The target is the acyl carrier protein from Bacillales.

Target sequence: MDIQEFLKIFAEDIVMLEPEDVTPDTILDELEDWDSLAIISLNVALDEHFGFTLNQEEIKNLESVSDILTIINKKSNI

Starting minibinder: SSPREQFFGTIAIIQGVRRAFRKRIRPFRHELKRKEALLGPDSPEAQEIRRKIARVREEFKEPHDVLVGILDALLNN

The predicted pose of the binder on its target:
């Protein structure tokens, strides 16, 4: 799965936005629908597509969508 | 069914409810962006569309909160 495909899933399925409204620079805490359910949905998507999930500390440290993409790139290439 | 099956079944239902909500508000969000661009974000027209979106959120709140409560119970027990 490539990054643009993930951004579409993130927008539509995790935070309920249209894909054009999400970029890597998007700040998670500014999103109305970035809540505990979004976090669970993110981990379901990460596990389904990349085979890993994020723990509470990793979630706590996320500020932007780019932080998620960095983790995907790091864990998927290793 | 097992707790694992109940968890993923609940996730699937929540995802369906969330997709339905997104589809319901999509035309209002499109209209809102247009009114904000033409008349300003604080215009009465933009505020009315935000109220319509808020009403749709209210319609989805109870089923959403029930499902989230079930999911939370599965995670903590």
């Amino acid at each position: 799965m490539d990054i643009q495909e993930f951004l579409k899933i993130f927008a539509e399925d995790i935070v309920m936005l249209e894909p054009e409204d999400v970029t890597p620079d998007t700040i998670l805490d500014e999103l109305e629908d970035w809540d505990s359910l979004a976090i669970i949905s993110l981990n379901v998507a990460l596990d389904e597509h990349f085979g890993f999930t994020l723990n509470q500390e990793e979630i706590k440290n996320l500020e932007s969508v780019s932080d998620i993409l960095t983790i995907i790139n790091k864990k998927s290439n290793i | 069914s097992s707790p694992r099956e109940q968890f993923f079944g609940t996730i699937a239902i929540i995802q369906g409810v969330r997709r339905a909500f997104r589809k319901r508000i999509r035309p209002f969000r499109h209209e809102l962006k247009r009114k904000e661009a033409l008349l300003g974000p604080d215009s009465p027209e933009a505020q009315e569309i935000r109220r319509k979106i808020a009403r749709v959120r209210e319609e989805f709140k109870e089923p959403h909160d029930v499902l989230v409560g079930i999911l939370d119970a599965l995670l903590n027990n």

All structures and outcomes here are computed predictions, judged at the binding interface rather than measured.

## Step 1: Positions 29 and 75

Problem: What happens when the starting binder, our first template, takes R29L+L75E?

Solution: Computed binding goes down sharply, and the template stays. Binder Arg29, on helix 1, forms a salt bridge with target Asp33 and a hydrogen bond to the backbone of target Met16, while binder Leu75, on helix 2, grazes target Ile40. Leucine can make neither polar link, and glutamate brings charge toward a hydrophobic spot. Either could hurt, but the variant cannot be placed reliably on the target.

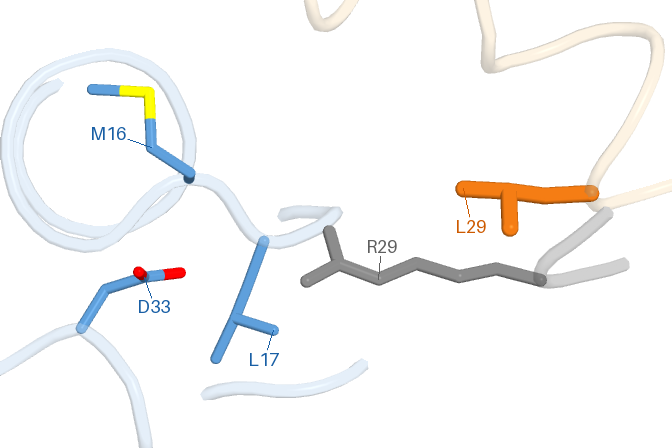
R29L with target Met16, Leu17 and Asp33; close-ups show the old side chain in gray, the new one in orange and target residues in blue. Each close-up shows one of several predicted models, with close polar atoms joined by dashes; the text goes by what most predictions agree on, which may be fewer bonds.

## Step 2: Position 57

Problem: How does R57N, a small neutral amide on helix 2, affect the binder?

Solution: It is predicted to weaken binding greatly and is dropped. Binder Arg57 lies against target Glu32 and forms salt bridges with both Glu32 and Asp33 in that acidic loop. No dependable complex emerges for the variant, but asparagine presumably lacks the charge and reach to hold the loop.

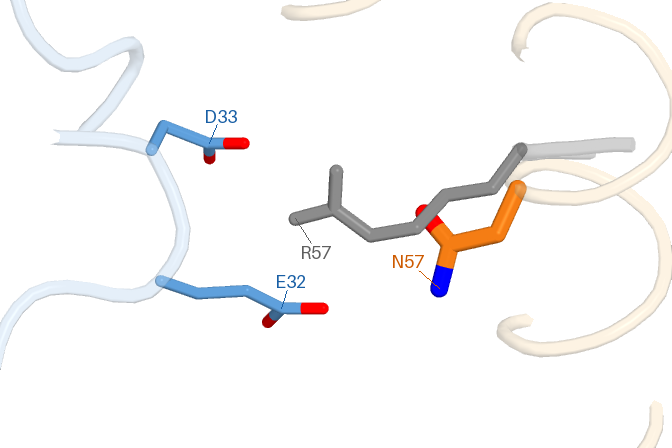
R57N, with the variant laid onto the earlier design's pose, beside target Glu32 and Asp33.

## Step 3: Positions 14 and 72

Problem: I14A+D72L trims one hydrophobic side chain and adds another. What is the net effect?

Solution: The variant is expected to be a stronger binder and becomes the template. Binder Ala14 still rests against target Leu37, as isoleucine does. On helix 2, binder Asp72 has no lasting contact, whereas Leu72 brushes target Ile40. Alanine may ease the fit, and losing a negative charge may suit this acidic target, but the two contributions cannot be separated.

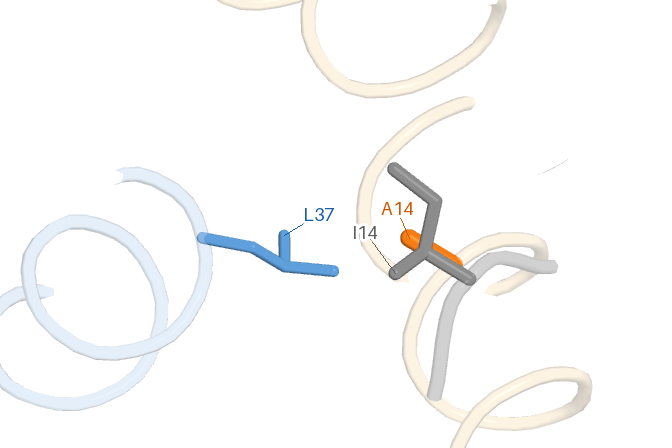
I14A beside target Leu37.

## Step 4: Position 11

Problem: The target carries many acidic residues. What does an extra positive charge from I11R do?

Solution: Computed binding falls a long way, so the template keeps Ile11. Both side chains lie against target Val44. Elsewhere, binder Gln15 gains a hydrogen bond to target Ser41, and binder Arg18 trades a backbone bond at target Asp13 for a salt bridge with target Asp35, but binder Phe7 leaves target Val44. The likely cost is putting a charge against a hydrophobic patch, whatever the target's net charge.

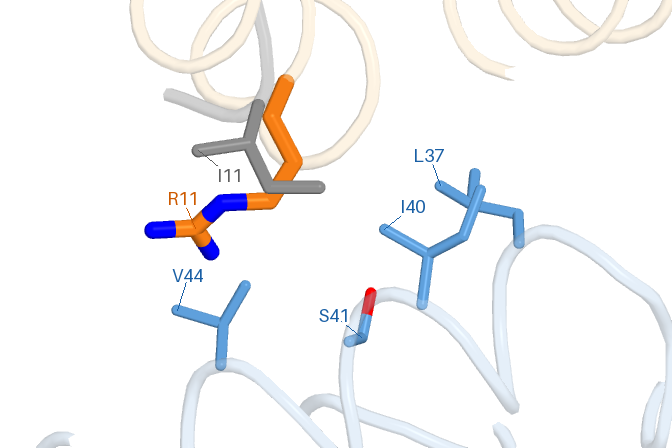
I11R with target Leu37, Ile40, Ser41 and Val44.

## Step 5: Position 71

Problem: Which way does an aromatic ring on helix 2, L71F, move the design?

Solution: This variant is predicted to bind more weakly and is set aside. Binder Leu71 touches target Ile40, and Phe71 reaches target Leu37 as well. However, binder Ala14 and Val68 lose target Leu37, and binder Phe7 loses target Ile40. The ring seems to win its contact by crowding out its neighbours.

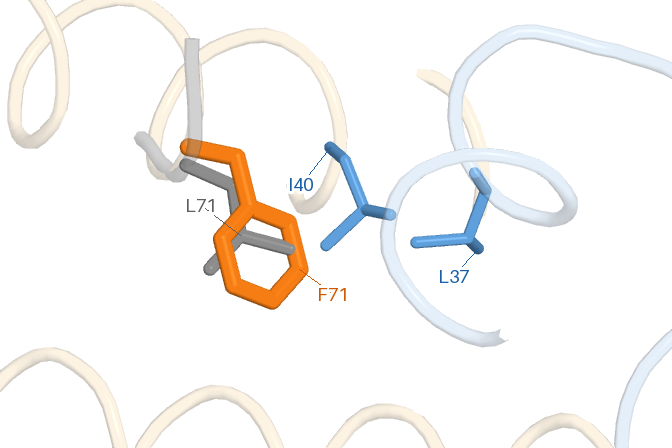
L71F beside target Leu37 and Ile40.

## Step 6: Position 29

Problem: R29M keeps a long, flexible side chain but removes its charge. What follows?

Solution: Computed binding goes down, and Arg29 stays in the template. Methionine makes no lasting contact, giving up the salt bridge to target Asp33 and the bond to the backbone of target Met16. Binder Arg18 picks up target Asp33 and Asp35, while binder Ile11 and Phe21 lose hydrophobic contacts. Length alone is apparently no substitute for arginine's charged tip.

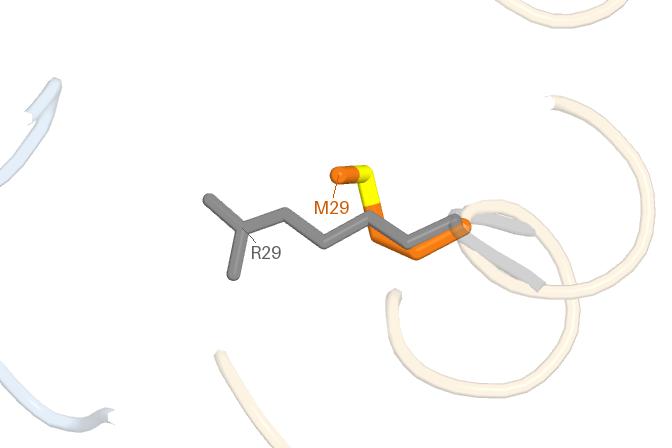
R29M, with the old binder laid onto the new pose and no target residue near enough to draw.

## Step 7: Positions 18 and 22

Problem: Suppose two arginines on helix 1 become rings, with R18W+R22H. How does the binder fare?

Solution: The pair is predicted to weaken binding and is not kept. Binder Arg18 donates hydrogen bonds to the backbone of target Asp13 and Ile14 and lies across target Met16 and Leu37; binder Arg22 pairs with target Glu18. Both replacements instead hydrogen-bond to target Asp33, and binder Phe21 and Arg29 lose their links to target Met16. The new arrangement probably grips that loop less well, though neither edit can be singled out.

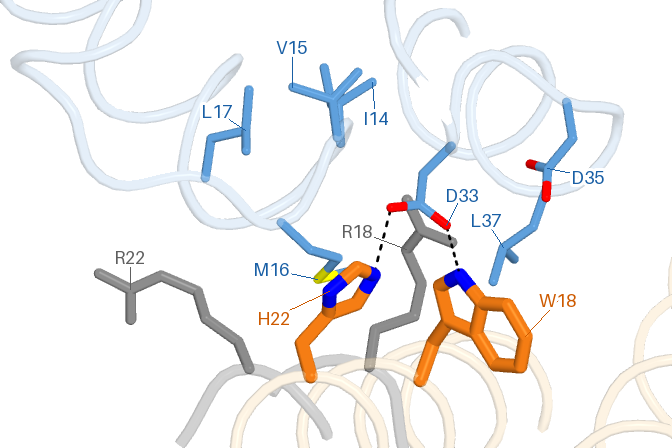
R18W+R22H among target residues including Ile14, Met16, Asp33 and Leu37.

## Step 8: Position 14

Problem: What should we expect when A14R puts a long, charged side chain on helix 1?

Solution: The result is expected to be a far weaker binder, leaving the template unchanged. Binder Ala14 sits directly against target Leu37. The variant has no trustworthy bound arrangement, so we can only infer that arginine is too bulky or too polar for this spot.

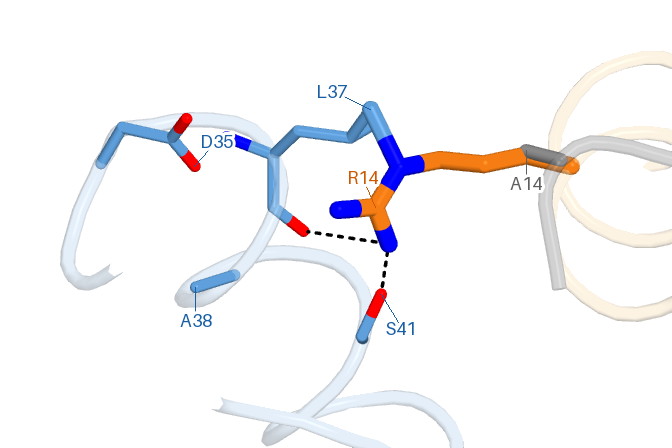
A14R with target Asp35, Leu37, Ala38 and Ser41.

## Step 9: Position 64

Problem: H64Y offers a larger ring with a hydroxyl group on helix 2. Does that help or hurt?

Solution: Predicted binding weakens, and the template retains His64. Histidine only skims target Asp35 and Leu37, whereas tyrosine presses against both and hydrogen-bonds to the aspartate. Binder Arg18 also gains a salt bridge with target Asp35. These added contacts do not explain the decline.

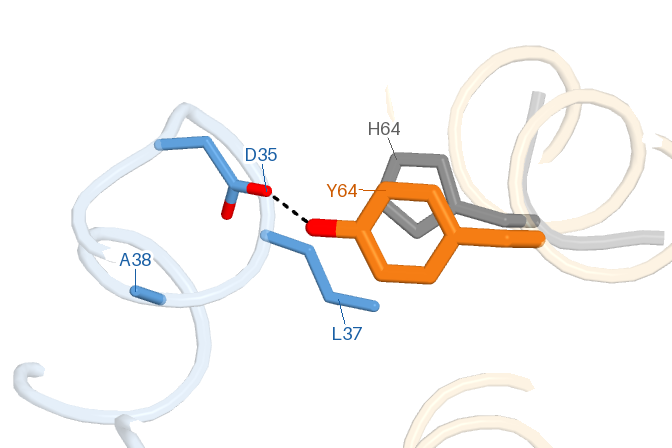
H64Y near target Asp35, Leu37 and Ala38.

## Step 10: Positions 22 and 57

Problem: R22F+R57N removes an arginine from each helix. Where does that leave the design?

Solution: It is predicted to bind much more weakly, and the pair is discarded. No reliable complex is obtained, but neither new side chain could make the old salt bridges, from binder Arg22 to target Glu18 and from binder Arg57 to target Glu32 and Asp33. R57N alone causes a large drop in step 2, so this result says little about R22F.

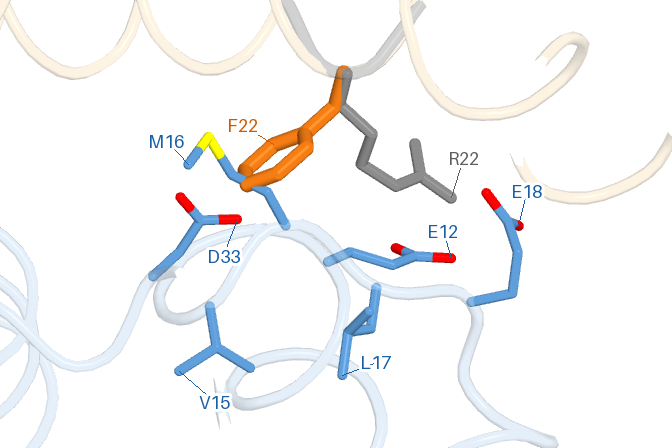
R22F, with the variant laid onto the earlier design's pose, near target residues including Glu12, Met16 and Glu18.

## Step 11: Position 11

Problem: I11L merely moves a branch in the side chain. Does it matter?

Solution: Computed binding goes up, and Leu11 enters the template. Like isoleucine, it rests on target Val44. Meanwhile, binder Arg18 exchanges its backbone bond to target Asp13 for one to target Asp33 and adds a salt bridge with target Asp35. Leucine may let the helix settle differently while keeping the patch hydrophobic, which arginine at this position does not.

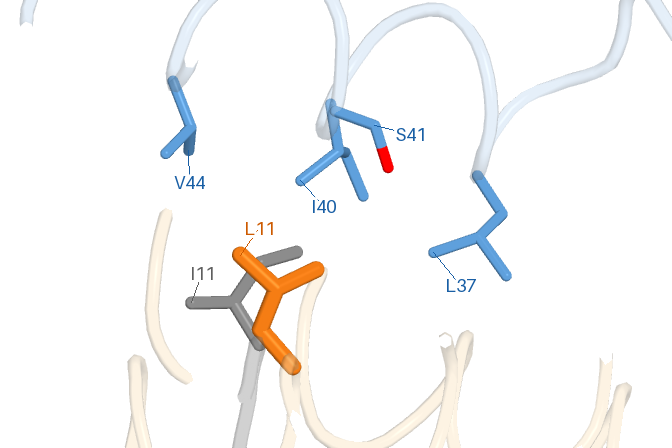
I11L with target Leu37, Ile40, Ser41 and Val44.

## Step 12: Position 18

Problem: Binder Arg18 lies on two hydrophobic target residues. What comes of R18F?

Solution: The edit is predicted to weaken binding severely and is rejected. Phenylalanine still covers target Met16 and Leu37, but it loses the salt bridge to target Asp35 and the bonds to the backbone of target Ile14 and Asp33. Since the packing survives, those polar links appear to supply much of arginine's value.

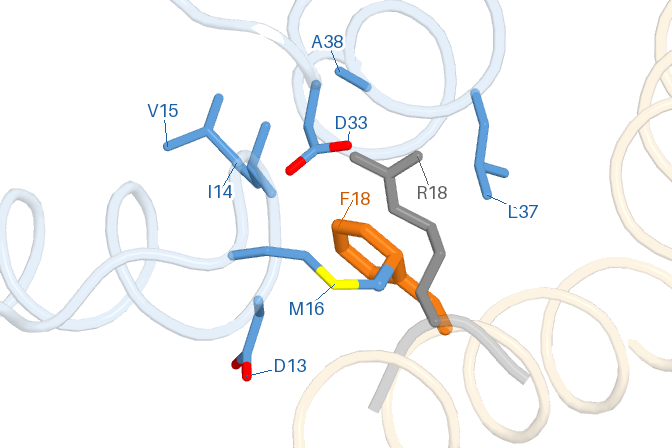
R18F among target residues including Ile14, Met16, Asp33 and Leu37.

## Step 13: Position 57

Problem: How does the binder respond to R57P in helix 2?

Solution: It is expected to be a weaker binder, so the template holds. Proline makes no stable contact, and the salt bridges from this position to target Glu32 and Asp33 vanish. Binder Arg18 gains a bridge to target Asp33, but binder Arg22 loses target Glu12 and Glu18. As with asparagine, the missing charge is a plausible cause; proline may also strain the helix.

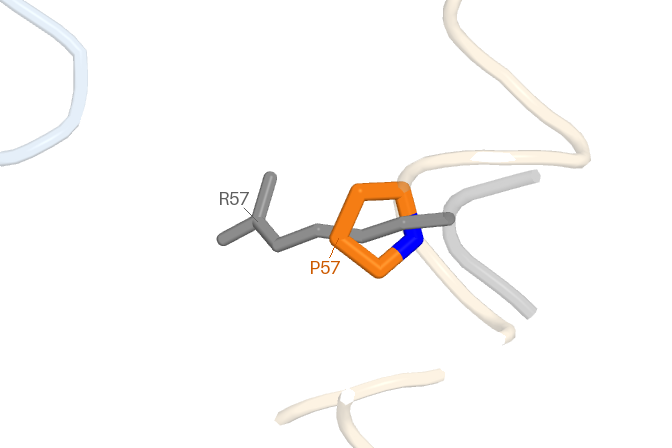
R57P, with the old binder laid onto the new pose and no target residue within drawing range.

## Step 14: Position 22

Problem: R22D reverses a charge on helix 1. What is your prediction?

Solution: The variant is predicted to bind more tightly and becomes the template. Binder Arg22 touches target Glu12 and Met16 and pairs with target Glu18, whereas Asp22 sits near the like charge of target Asp33. That local change does not explain the gain. New salt bridges elsewhere might, from binder Arg18 to target Asp33 and binder Arg19 to target Asp13, although binder Arg18, Arg26 and Arg29 also lose polar links.

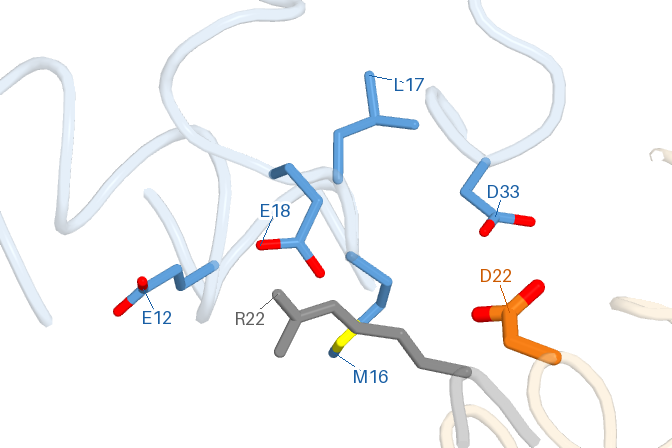
R22D with target Glu12, Met16, Leu17, Glu18 and Asp33.

## Step 15: Position 19

Problem: What about a similar reversal nearby, R19E?

Solution: Computed binding is about the same, and the template keeps Arg19. That arginine pairs with target Asp13, bonds to the backbone of target Glu12 and touches target Met16. Glutamate maintains none of this, which suggests that these contacts add little net benefit and are a doubtful explanation for step 14.

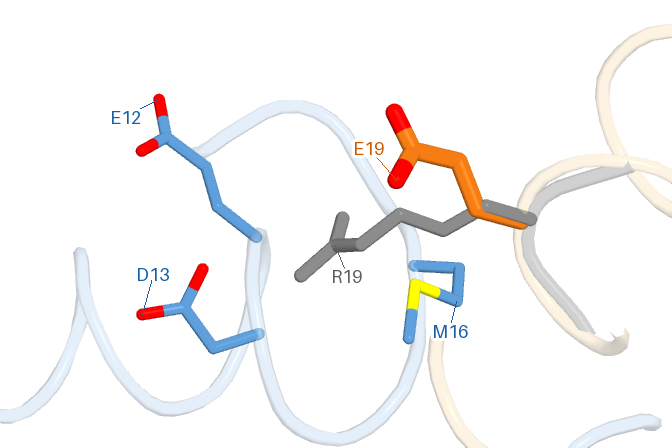
R19E beside target Glu12, Asp13 and Met16.

## Step 16: Position 72

Problem: L72Q makes a helix 2 side chain polar. What changes?

Solution: Predicted binding hardly moves, so Leu72 remains in the template. Leucine rests against target Ile40, while glutamine only grazes target Ser36 and Ile40. A hydrophobic side chain therefore seems optional here.

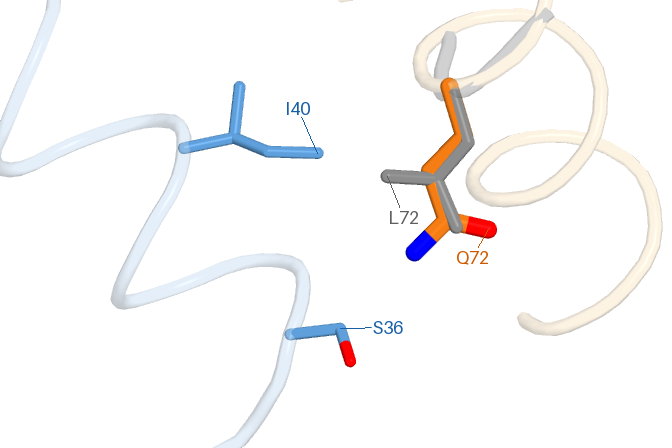
L72Q near target Ser36 and Ile40.

## Step 17: Position 48

Problem: Does removing a negative charge from helix 2, with E48A, make a difference?

Solution: The variant is expected to bind about as well as the template and is not adopted. Neither Glu48 nor Ala48 of the binder holds a contact with the target, so this charge is probably too distant to matter.

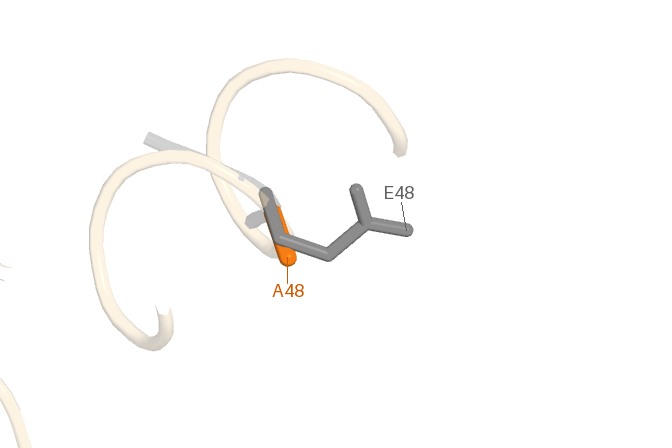
E48A, with no target residue close enough to show.

## Step 18: Positions 7 and 18

Problem: F7L+R18K keeps one helix 1 position hydrophobic and another positive. How does it compare?

Solution: Computed binding declines, and neither edit is carried forward. Binder Phe7 covers target Ile40 and Val44, while Leu7 just reaches the valine. Binder Lys18 keeps arginine's packing and its bridge to target Asp35, but meets target Asp33 with a backbone hydrogen bond in place of a salt bridge. Either loss, or both, could be responsible.

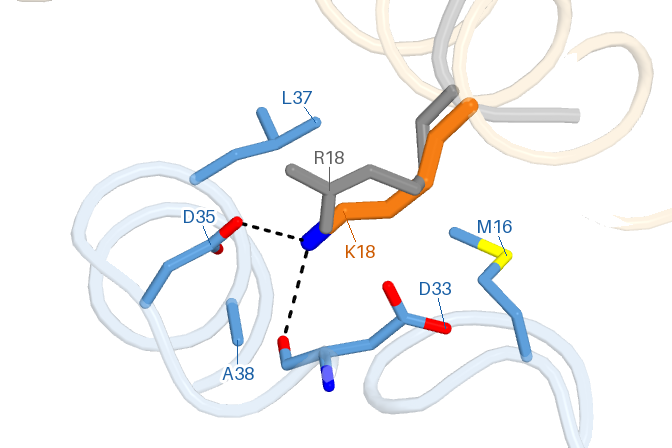
R18K with target Met16, Asp33, Asp35, Leu37 and Ala38.

## Step 19: Position 22

Problem: What happens when D22F swaps the carboxylate for an aromatic ring?

Solution: The edit is predicted to strengthen binding and joins the template. Binder Asp22 lies close to the like-charged target Asp33, whereas Phe22 settles on target Met16 and Leu17. Binder Arg18, Phe21 and Arg26 regain links to target Ile14, Met16 and Glu18, respectively, although binder Phe7 loses target Val44 and binder Arg18 loses its bridge to target Asp33. Added hydrophobic contact and reduced repulsion plausibly outweigh those losses, which also points to R57N as the trouble in step 10.

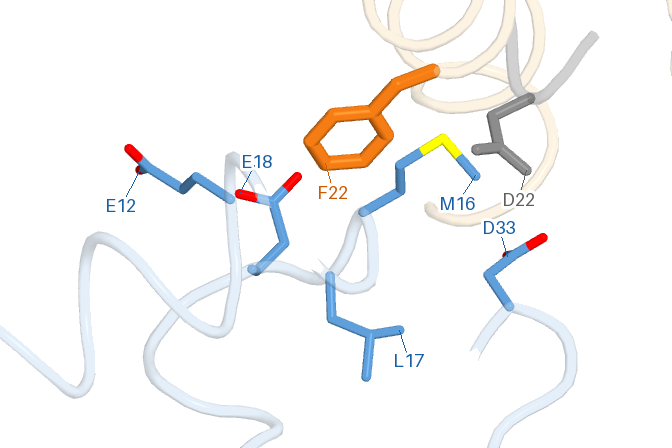
D22F with target Glu12, Met16, Leu17, Glu18 and Asp33.

## The final template and the target's preferences

The best design overall carries I11L+I14A+R22F+D72L and is predicted to bind far more tightly than the start.

Final sequence: SSPREQFFGTLAIAQGVRRAFFKRIRPFRHELKRKEALLGPDSPEAQEIRRKIARVREEFKEPHDVLVGILLALLNN

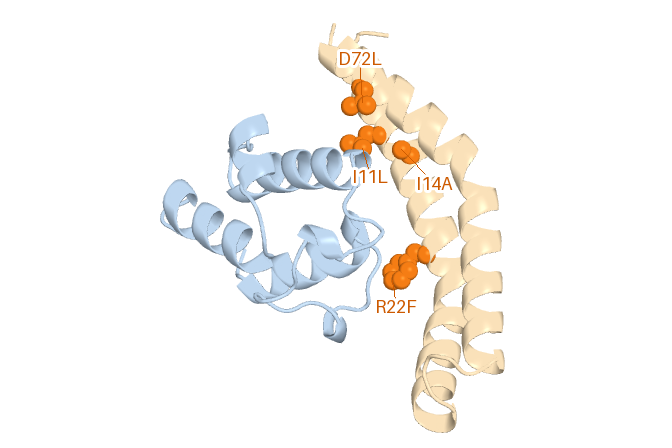
The whole final complex, with the target in pale blue, the binder in pale orange and side chains that differ from the start as orange spheres.

Along the target helix bearing Leu37, Ile40 and Val44, the predictions favor hydrophobic side chains of modest size: binder Leu11, Ala14 and Leu71, flanked by binder Phe7, Phe8 and Leu75. They disfavor arginine at binder positions 11 and 14, and the bulkier Tyr64 and Phe71 on the binder's second helix. Binder positions 19, 48 and 72 tolerate the single edits tried.

At the target's loops, the predictions favor binder Phe22 over target Met16 and Leu17, together with well-placed arginines. Binder Arg18 meets target Asp35 and nearby backbone, binder Arg29 meets target Asp33, and binder Arg57 spans target Glu32 and Asp33. Uncharged replacements at these three positions are best avoided: the predictions reward positive charge where it reaches these acidic groups, and nonpolar side chains where the target is hydrophobic.